# Fitting a minibinder to a Bacteroidales glycosyltransferase

A tyrosine sits on an exposed strand of our target, offering a binder both an aromatic ring to lean on and a hydroxyl to hydrogen-bond with. The target is a glycosyltransferase family 2 protein from Bacteroidales, possibly just one domain of it, and the binder is a 94-residue miniprotein. Nothing here has been measured: the structures and binding outcomes are all computed predictions.

Target sequence: MTKPLVSVVIPVYNMEEFLEETLDSVLSSDYPNFEVIVMDDGSKDRSLEIAESYKSRYENVRVYTQVNSGVATARNHAISKAGGVYILPVDADNRISKN

Starting binder: QLDADRYFARFEATLLRRPPDGYRGARASLRVSADGRERFTRARLRPRIPASLVGEIGSRYVPRSDDPERARRAFREFISRAMREGVEVLERNQ

Computed backbone of the complex, before any changes:
């Protein structure tokens, strides 16, 4: 009956153009029991500011930051914060573009 | 040629069962190329996640179109299905 917790982990570095779309897409999920862990990898743009605004609006969003150490380090750091039985890695640069 | 006027996307995700002692390393990641194509690339994991903890790998190909909202809806659906269906498969296999 109770669905197991899934932790969606999102490493972020300088993704101000795409982060909102990624978070909105994840947060629109109809899976009933998930959390979102955003790990800011020392962004220089508005990425952390955007993530913090989602933390303030969604009780299942947590945001952390680290010194810029690369996406793999950030992803693993996010996993270390995760409480879910299952982990779903999602990168903030999942975007569609037209040239 | 780099000005292709089609949008498309390919999504891949792996739902992972959490390792008992944690792990360090990369996991599969998505890449978006500068030529306007979205590509999913499995990142190399270091250390590798044991096979017993790797859940179902889902994929979705979004046909090329002029409408980027089609790809956005597909991404939302893909994420929701990855959690729902991936959990169901992993729970059945335990």

That tyrosine is Tyr86. In the starting model, the binder's first strand pairs with the target strand that carries it, while the binder's third helix stretches from the target's Glu21 past Asp30 to Tyr86. Each candidate mutates the working design, meaning the best binder so far, and is compared with it. Mutations always refer to the binder.

## 1. Y7S/A13W/R24Y

The Y7S/A13W/R24Y variant is thought to leave this binder far better able to bind the target. Tyr7, in the first helix, rests against the target's Ile96, Ser97 and Lys98, while serine makes no lasting contact. In the first strand, Trp13 only grazes the target's Leu88, as alanine does. In the second, Tyr24 gives up arginine's faint touch on the target's Asn76.

The gains appear elsewhere. The pose shifts, and although the binder's Ile79 leaves the target's Leu88, the backbone of its Gly55 now hydrogen-bonds to the target's Arg75 and Asn76, and that of its Ile57 to Arg75. This new seating may explain the improvement, but no single mutation can take the credit. All three carry forward into the working design.

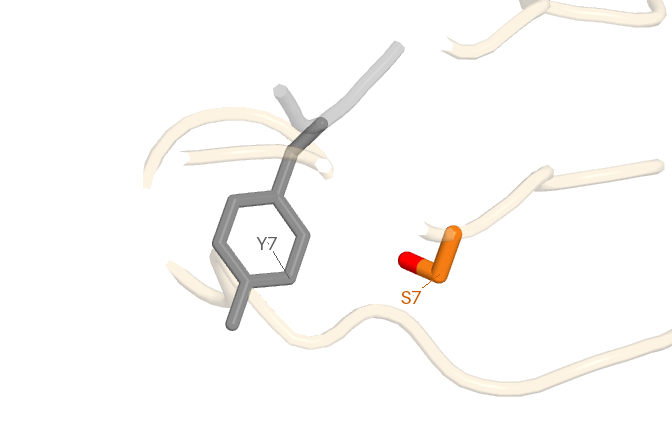
Y7S, with the old binder laid onto the new pose, the old side chain gray and the new one orange; target residues, blue in these close-ups, are too distant to appear here. These views use one predicted model apiece and draw its polar contacts as dashes; the text counts only contacts that most of the models share.

## 2. R17E/E56Y/S80A

R17E/E56Y/S80A sharply weakens predicted binding. In the working design, Arg17 lies against the target's Tyr86, and Glu56 skims its Ala72 and Arg75. Ser80, in the third helix, touches the target's Ser29 and hydrogen-bonds to Asp30, including its backbone.

Alanine has no hydroxyl for those bonds, and the other mutations reverse one charge and remove another. The variant has no reliable pose, so any of these could be responsible. We keep the working design.

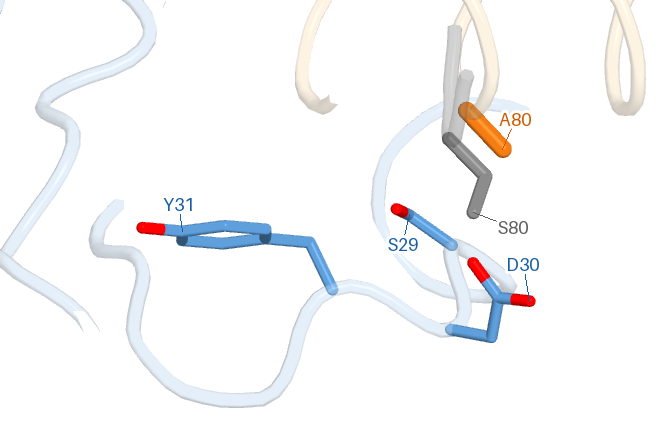
S80A beside the target's Ser29, Asp30 and Tyr31.

## 3. L15I/R76E/E91D

In the L15I/R76E/E91D variant, predicted recognition of the target is much poorer than in the working design. Leu15, in the first strand, nestles against the target's Tyr86 and Leu88. From the third helix, Arg76 meets the target's Ser25, and Glu91 both touches and hydrogen-bonds to Tyr86.

No dependable complex emerges. Isoleucine branches closer to the backbone than leucine and aspartate is shorter than glutamate, so the fit around Tyr86 may suffer. Glu76 also puts a negative charge near an acidic stretch of the target. None is kept.

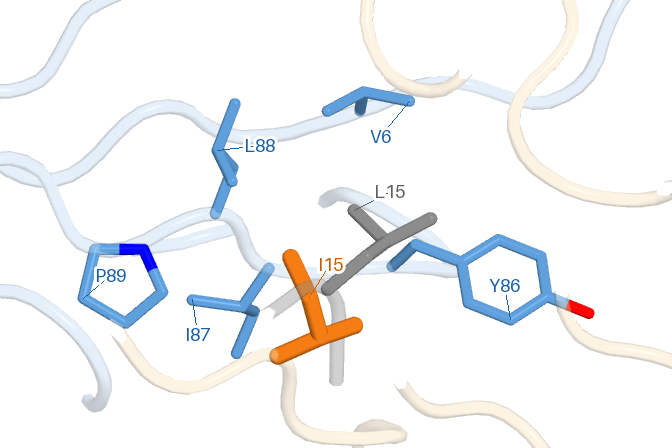
L15I with the target's Val6, Tyr86, Ile87, Leu88 and Pro89.

## 4. L15N/R72A

With L15N/R72A, affinity for the target is expected to fall steeply. Asparagine puts a polar amide where leucine covers the target's Tyr86 and Leu88. Alanine removes the third-helix arginine that touches the target's Ile96 and forms a salt bridge with its Glu21.

The binder's position becomes uncertain, plausibly through the loss of hydrophobic contact, charge pairing or both. The working design stands.

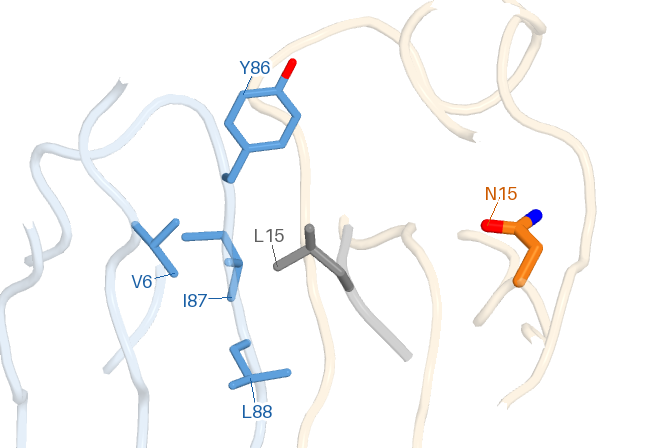
L15N, laid onto the earlier pose, near the target's Val6, Tyr86, Ile87 and Leu88.

## 5. R18Y/Y61M/V87K

The binder bearing R18Y/Y61M/V87K is predicted to engage the target far less tightly than the working design does. Arg18, in the loop after the first strand, hydrogen-bonds to the target backbone at Ala82 and Gly84, pairs its own backbone with Val85, and touches Val85 and Ile87. The binder's Tyr61 leans on the target's Asn94, and its Val87 fits among the target's Pro4, Tyr31 and Tyr86.

Tyrosine cannot reproduce arginine's spread of hydrogen-bond donors, and lysine brings a charge into a cluster of rings. Either could be costly, but there is no trustworthy pose to check, and we discard the variant.

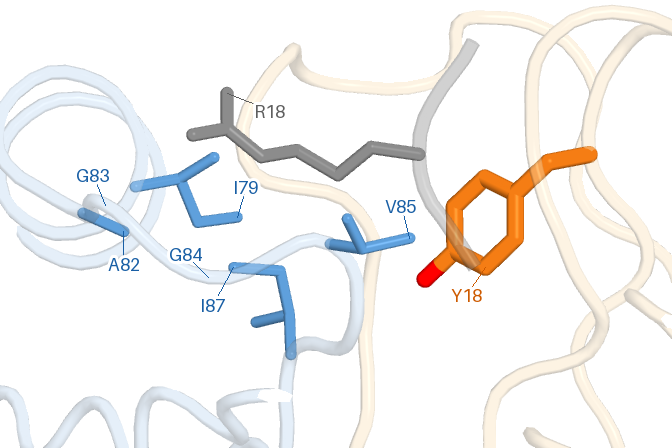
R18Y, laid onto the earlier pose, with the target's Ile79, Ala82, Gly83, Gly84, Val85 and Ile87.

## 6. L15R/A71G

The L15R/A71G variant is thought to leave the binder much less able to bind. A long, charged arginine replaces the leucine that sits on the target's Tyr86 and Leu88. Ala71 only brushes the target's Ile96, but glycine there could loosen the third helix.

The model finds no convincing placement. A charge probably suits this hydrophobic patch poorly, though the glycine may contribute. Neither mutation carries forward.

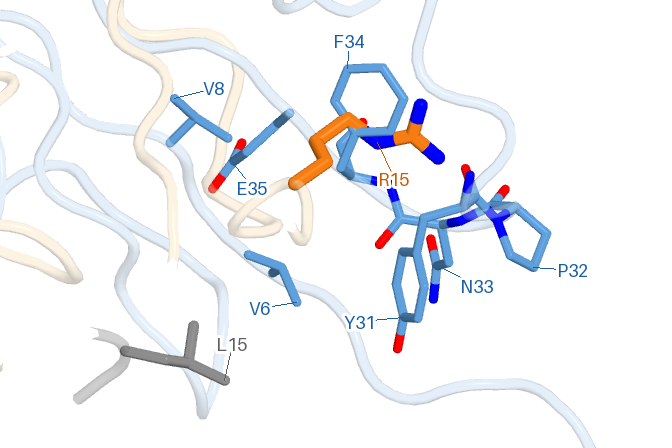
L15R, laid onto the earlier pose, with the target's Val6, Val8 and Tyr31 through Glu35.

## 7. L15Y/R64M/L90F

L15Y/R64M/L90F greatly weakens binding in the prediction. Leu15 and the third helix's Leu90 both touch the target's Tyr86, while Arg64, in the fourth strand, hardly reaches the target's Asn99.

Aromatic side chains can stack well on a tyrosine, but enlarging both leucines at once may crowd it. That remains a guess, since the variant has no well-defined pose. The working design is unchanged.

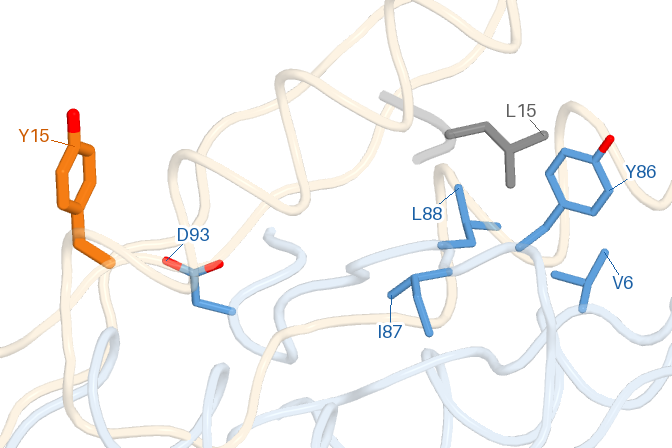
L15Y, laid onto the earlier pose, near the target's Val6, Tyr86, Ile87, Leu88 and Asp93.

## 8. T14E/G55E

In the T14E/G55E variant, modelled recognition is far poorer than in the working design. Thr14 sits lightly beside the target's Ile87, Leu88 and Pro89, an unwelcoming setting for a charge. Gly55, in the second helix, bonds through its backbone to the target's Arg75 and Asn76.

Glutamate might seem a natural partner for Arg75, yet no credible complex forms. One possibility is that a side chain at 55 blocks the backbone's close approach. We keep neither mutation.

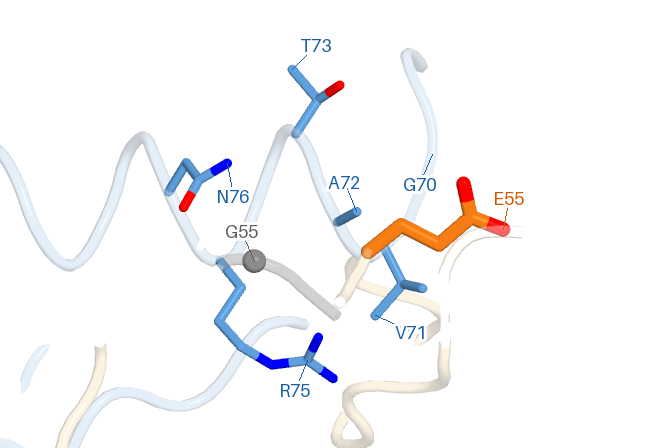
G55E, laid onto the earlier pose, with the target's Gly70 through Thr73, Arg75 and Asn76.

## 9. L15Q/L16M/F75L

With L15Q/L16M/F75L, predicted affinity drops a long way. Glutamine makes position 15 polar, opposite the target's Tyr86 and Leu88. Leu16 pairs its backbone with the target's Ile87 and lies against Ile87 and Pro89. Phe75, in the third helix, spans the target's Ser25, Asn94 and Ile96.

Methionine and leucine remain hydrophobic, but the pose is unresolved and the variant is dropped. Every replacement of Leu15 so far has fared this way, suggesting a need for leucine's shape, though each came with other mutations.

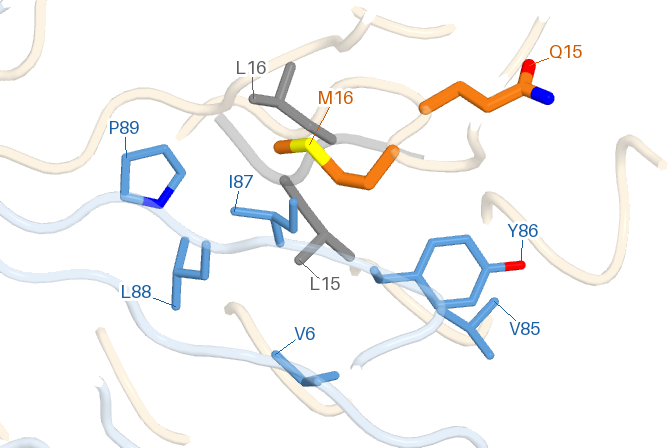
L15Q and L16M with the target's Val6 and Val85 through Pro89.

## 10. F11E/R64Q

The binder bearing F11E/R64Q is expected to hold the target much less tightly than the working design does. Position 11, in the first strand, has no persistent target contact with either side chain, and Gln64 loses only arginine's glancing touch on the target's Asn99.

Farther away, the binder's Leu16 slips off the target's Pro89, and its Ser59 loses a hydrogen bond to the backbone of the target's Asp91. Perhaps Phe11 supports the binder's own fold, since the local contacts explain little. The working design stays.

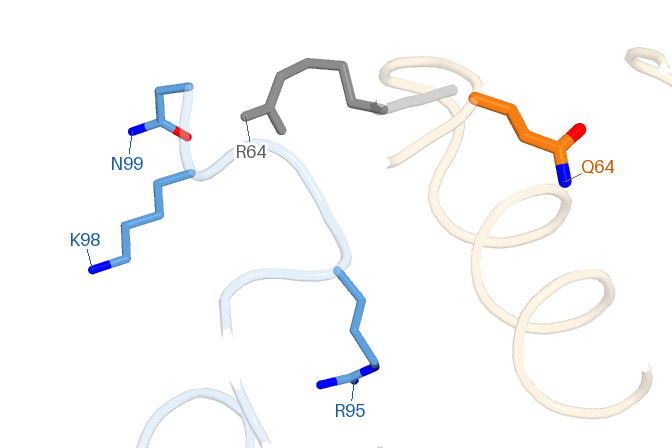
R64Q near the target's Arg95, Lys98 and Asn99.

## 11. Y61N/F75S

The Y61N/F75S variant is thought to leave the binder about as able to bind as before. In the fourth strand, Tyr61's firm contact with the target's Asn94 becomes a light touch along Asp93, Asn94 and Arg95. Ser75 just reaches the target's Ser25, abandoning phenylalanine's contacts with Asn94 and Ile96.

Both rings can apparently go at little net cost, so a visible contact need not be an essential one. With no clear gain, we retain the working design.

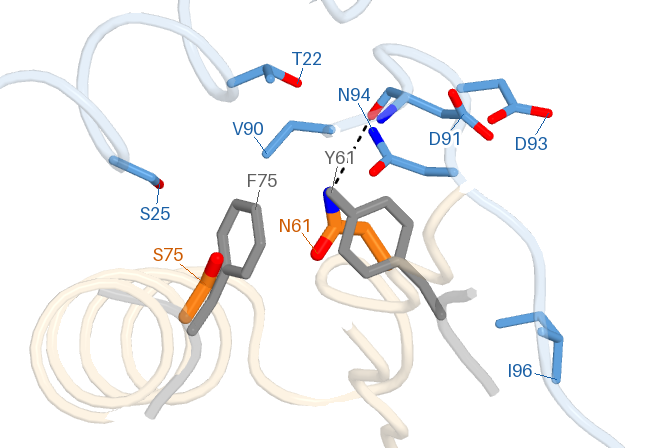
Y61N and F75S with the target's Thr22, Ser25, Val90, Asp91, Asp93, Asn94 and Ile96.

## 12. Y23W/G55I

Y23W/G55I severely weakens predicted binding. In a binder loop, Trp23 settles against the target's Ile79 and Ile87, where tyrosine only skims Ile79. Ile55, however, loses glycine's backbone bonds to the target's Arg75 and Asn76, and the binder's Tyr61 leaves the target's Asn94.

The added hydrophobic contact does not appear to make up for these losses. Together with the glutamate variant, this suggests that position 55 has little room for a side chain. Both mutations are set aside.

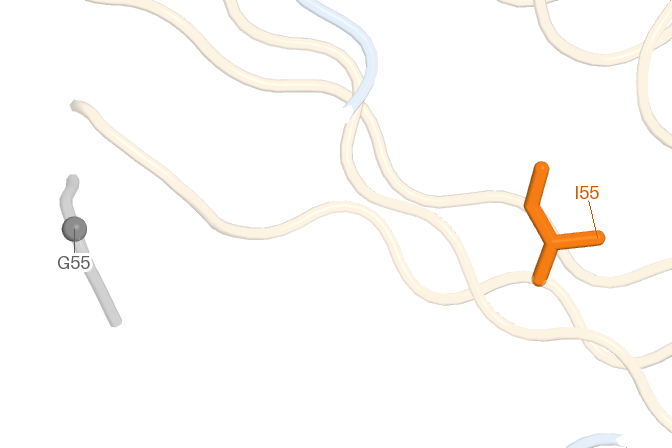
G55I, with the old binder laid onto the new pose and no target residue close enough to draw.

## 13. G58R/V87N

In the G58R/V87N variant, computed recognition is much poorer than in the working design. Gly58, in a loop, lies loosely by the target's Arg75, Pro89 and Asp91. Arginine gains a salt bridge with Asp91 but brings its positive charge close to Arg75. Asn87 keeps valine's contacts with the target's Pro4 and Tyr86 and hydrogen-bonds to Tyr31.

Meanwhile, the binder's Met83 trades the target's Val8 for Leu88, and Tyr61 loses Asn94. Charge repulsion, or the cost of burying an amide, may outweigh the new polar bonds. Neither mutation is adopted.

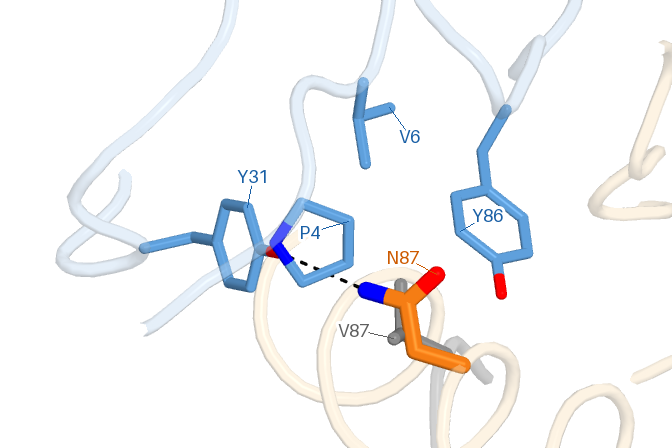
V87N among the target's Pro4, Val6, Tyr31 and Tyr86.

## 14. F11W/R76Y

With F11W/R76Y, affinity will probably decrease substantially, according to the model. Trp11 stays clear of the target, like phenylalanine, and Tyr76 touches the target's Ser25, like arginine.

Elsewhere, the binder's Ser80 loses its bond to the backbone of the target's Asp30, and Tyr61 comes off Asn94. The new rings may disturb how the binder sits, but their own contacts do not explain so large a drop. We keep the working design.

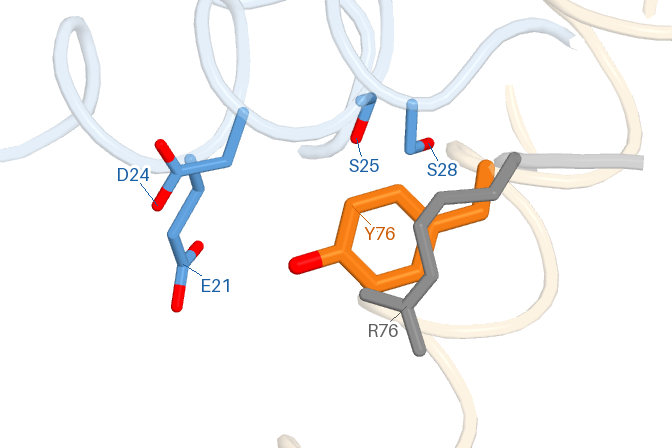
R76Y beside the target's Glu21, Asp24, Ser25 and Ser28.

## 15. Y61V/P63V

The binder bearing Y61V/P63V is predicted to engage the target more tightly than the working design does. Both mutations lie in the fourth strand. Val61 preserves the contact with the target's Asn94, and Val63 reaches its Ile96, with which proline has no stable contact. The binder's Ser80 lets go of the target's Ser29.

Valine suits strands, and replacing proline restores a backbone NH, so a more regular strand and the added hydrophobic contact may both help. The pair carries forward into the new working design.

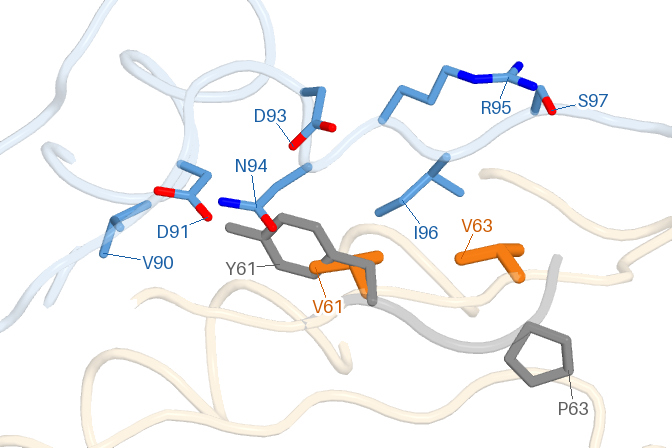
Y61V and P63V with the target's Val90, Asp91 and Asp93 through Ser97.

## 16. T14I/I79T

The T14I/I79T variant is thought to leave the binder better able to bind. Ile14 grazes the target's Ile87, Leu88 and Pro89, just as threonine does. In the third helix, Thr79 keeps isoleucine's contact with the target's Val26 and adds Ser25. The binder's Arg18 also gains contact with the target's Ile87.

Small and partly polar, threonine may suit a surface made of a serine and a valine, while isoleucine may favor the first strand's shape. Their contributions cannot be separated, and both join the working design.

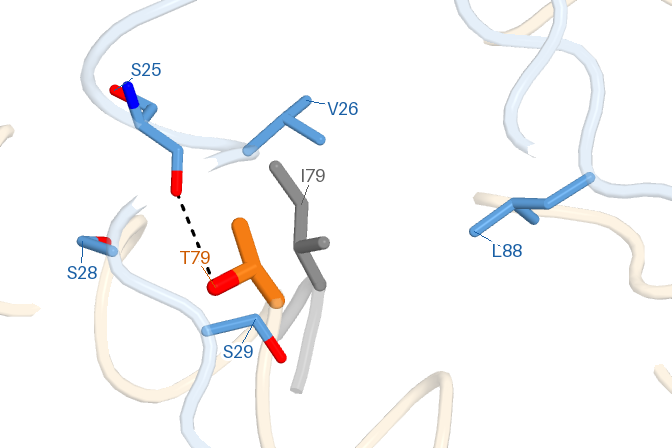
I79T with the target's Ser25, Val26, Ser28, Ser29 and Leu88.

## 17. S59M/A71Y

S59M/A71Y weakens predicted binding by a wide margin. Ser59, in a loop, bonds to the target's Asp91 through both its backbone and its hydroxyl. Methionine keeps the backbone bond and lies against Val90 and Asp91, but cannot replace the hydroxyl's bond to the target backbone. Tyr71 meets the target's Glu21 in place of alanine's faint touch on Ile96, and the binder's Phe75 loses Ile96.

The extra bulk seems a poor exchange for a well-placed hydrogen bond and the earlier fit. Neither mutation is kept.

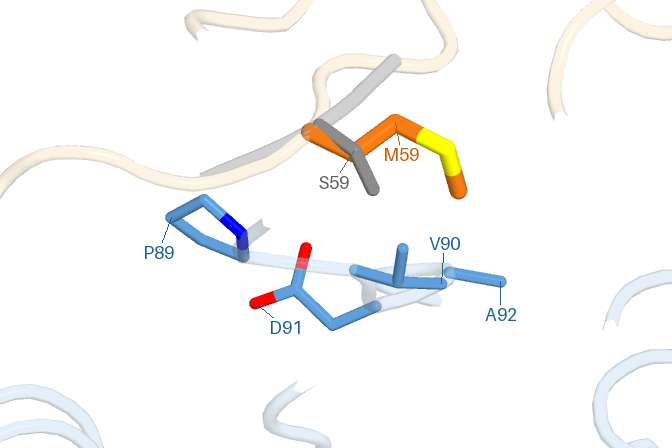
S59M beside the target's Pro89, Val90, Asp91 and Ala92.

## What this target wants

The best design overall is candidate 16, carrying Y7S/A13W/T14I/R24Y/Y61V/P63V/I79T. It has a confidently modelled interface and is predicted to bind far better than the starting binder.

Final binder: QLDADRSFARFEWILLRRPPDGYYGARASLRVSADGRERFTRARLRPRIPASLVGEIGSRVVVRSDDPERARRAFREFTSRAMREGVEVLERNQ

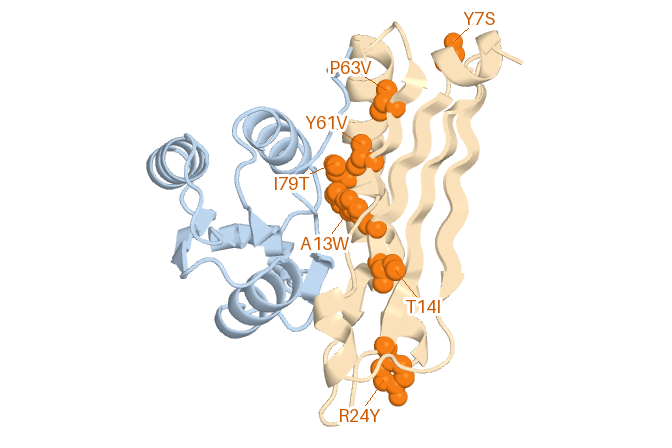
The final complex, with the target pale blue, the binder pale orange and the side chains that differ from the start as orange spheres.

The predictions favor a binder that pairs with the target's exposed strand and surrounds Tyr86. The binder's Leu16 and Arg18 supply the backbone pairing, with Arg18 also bonding to the target backbone at Ile79 and Ala82. Leu15, Arg17, Val87, Leu90 and Glu91 gather around Tyr86, and Trp13 ends up against the target's Leu88 and Val90. Leucine is the safest choice at 15, and a compact hydrophobic residue at 87.

Along the third helix, the favored design pairs Arg72 with the target's Glu21, and Ser80 and Arg84 with its Asp30. Met83 fills the hydrophobic patch formed by the target's Val8, Tyr31, Phe34 and Leu88, while the smaller Thr79 fits by Ser25 and Val26. Elsewhere, the models favor glycine at 55 against the target's Arg75 and Asn76, serine at 59 for Asp91, and valines at 61 and 63 for Asn94 and Ile96. Rings at 61 and 75 appear optional.

The predictions argue against polar or charged residues at 15 and 87, extra bulk at 55, 58 and 59, and casual changes to Phe11, even though it lies off the interface. Because the mutations always came in groups, each of these preferences is an inference.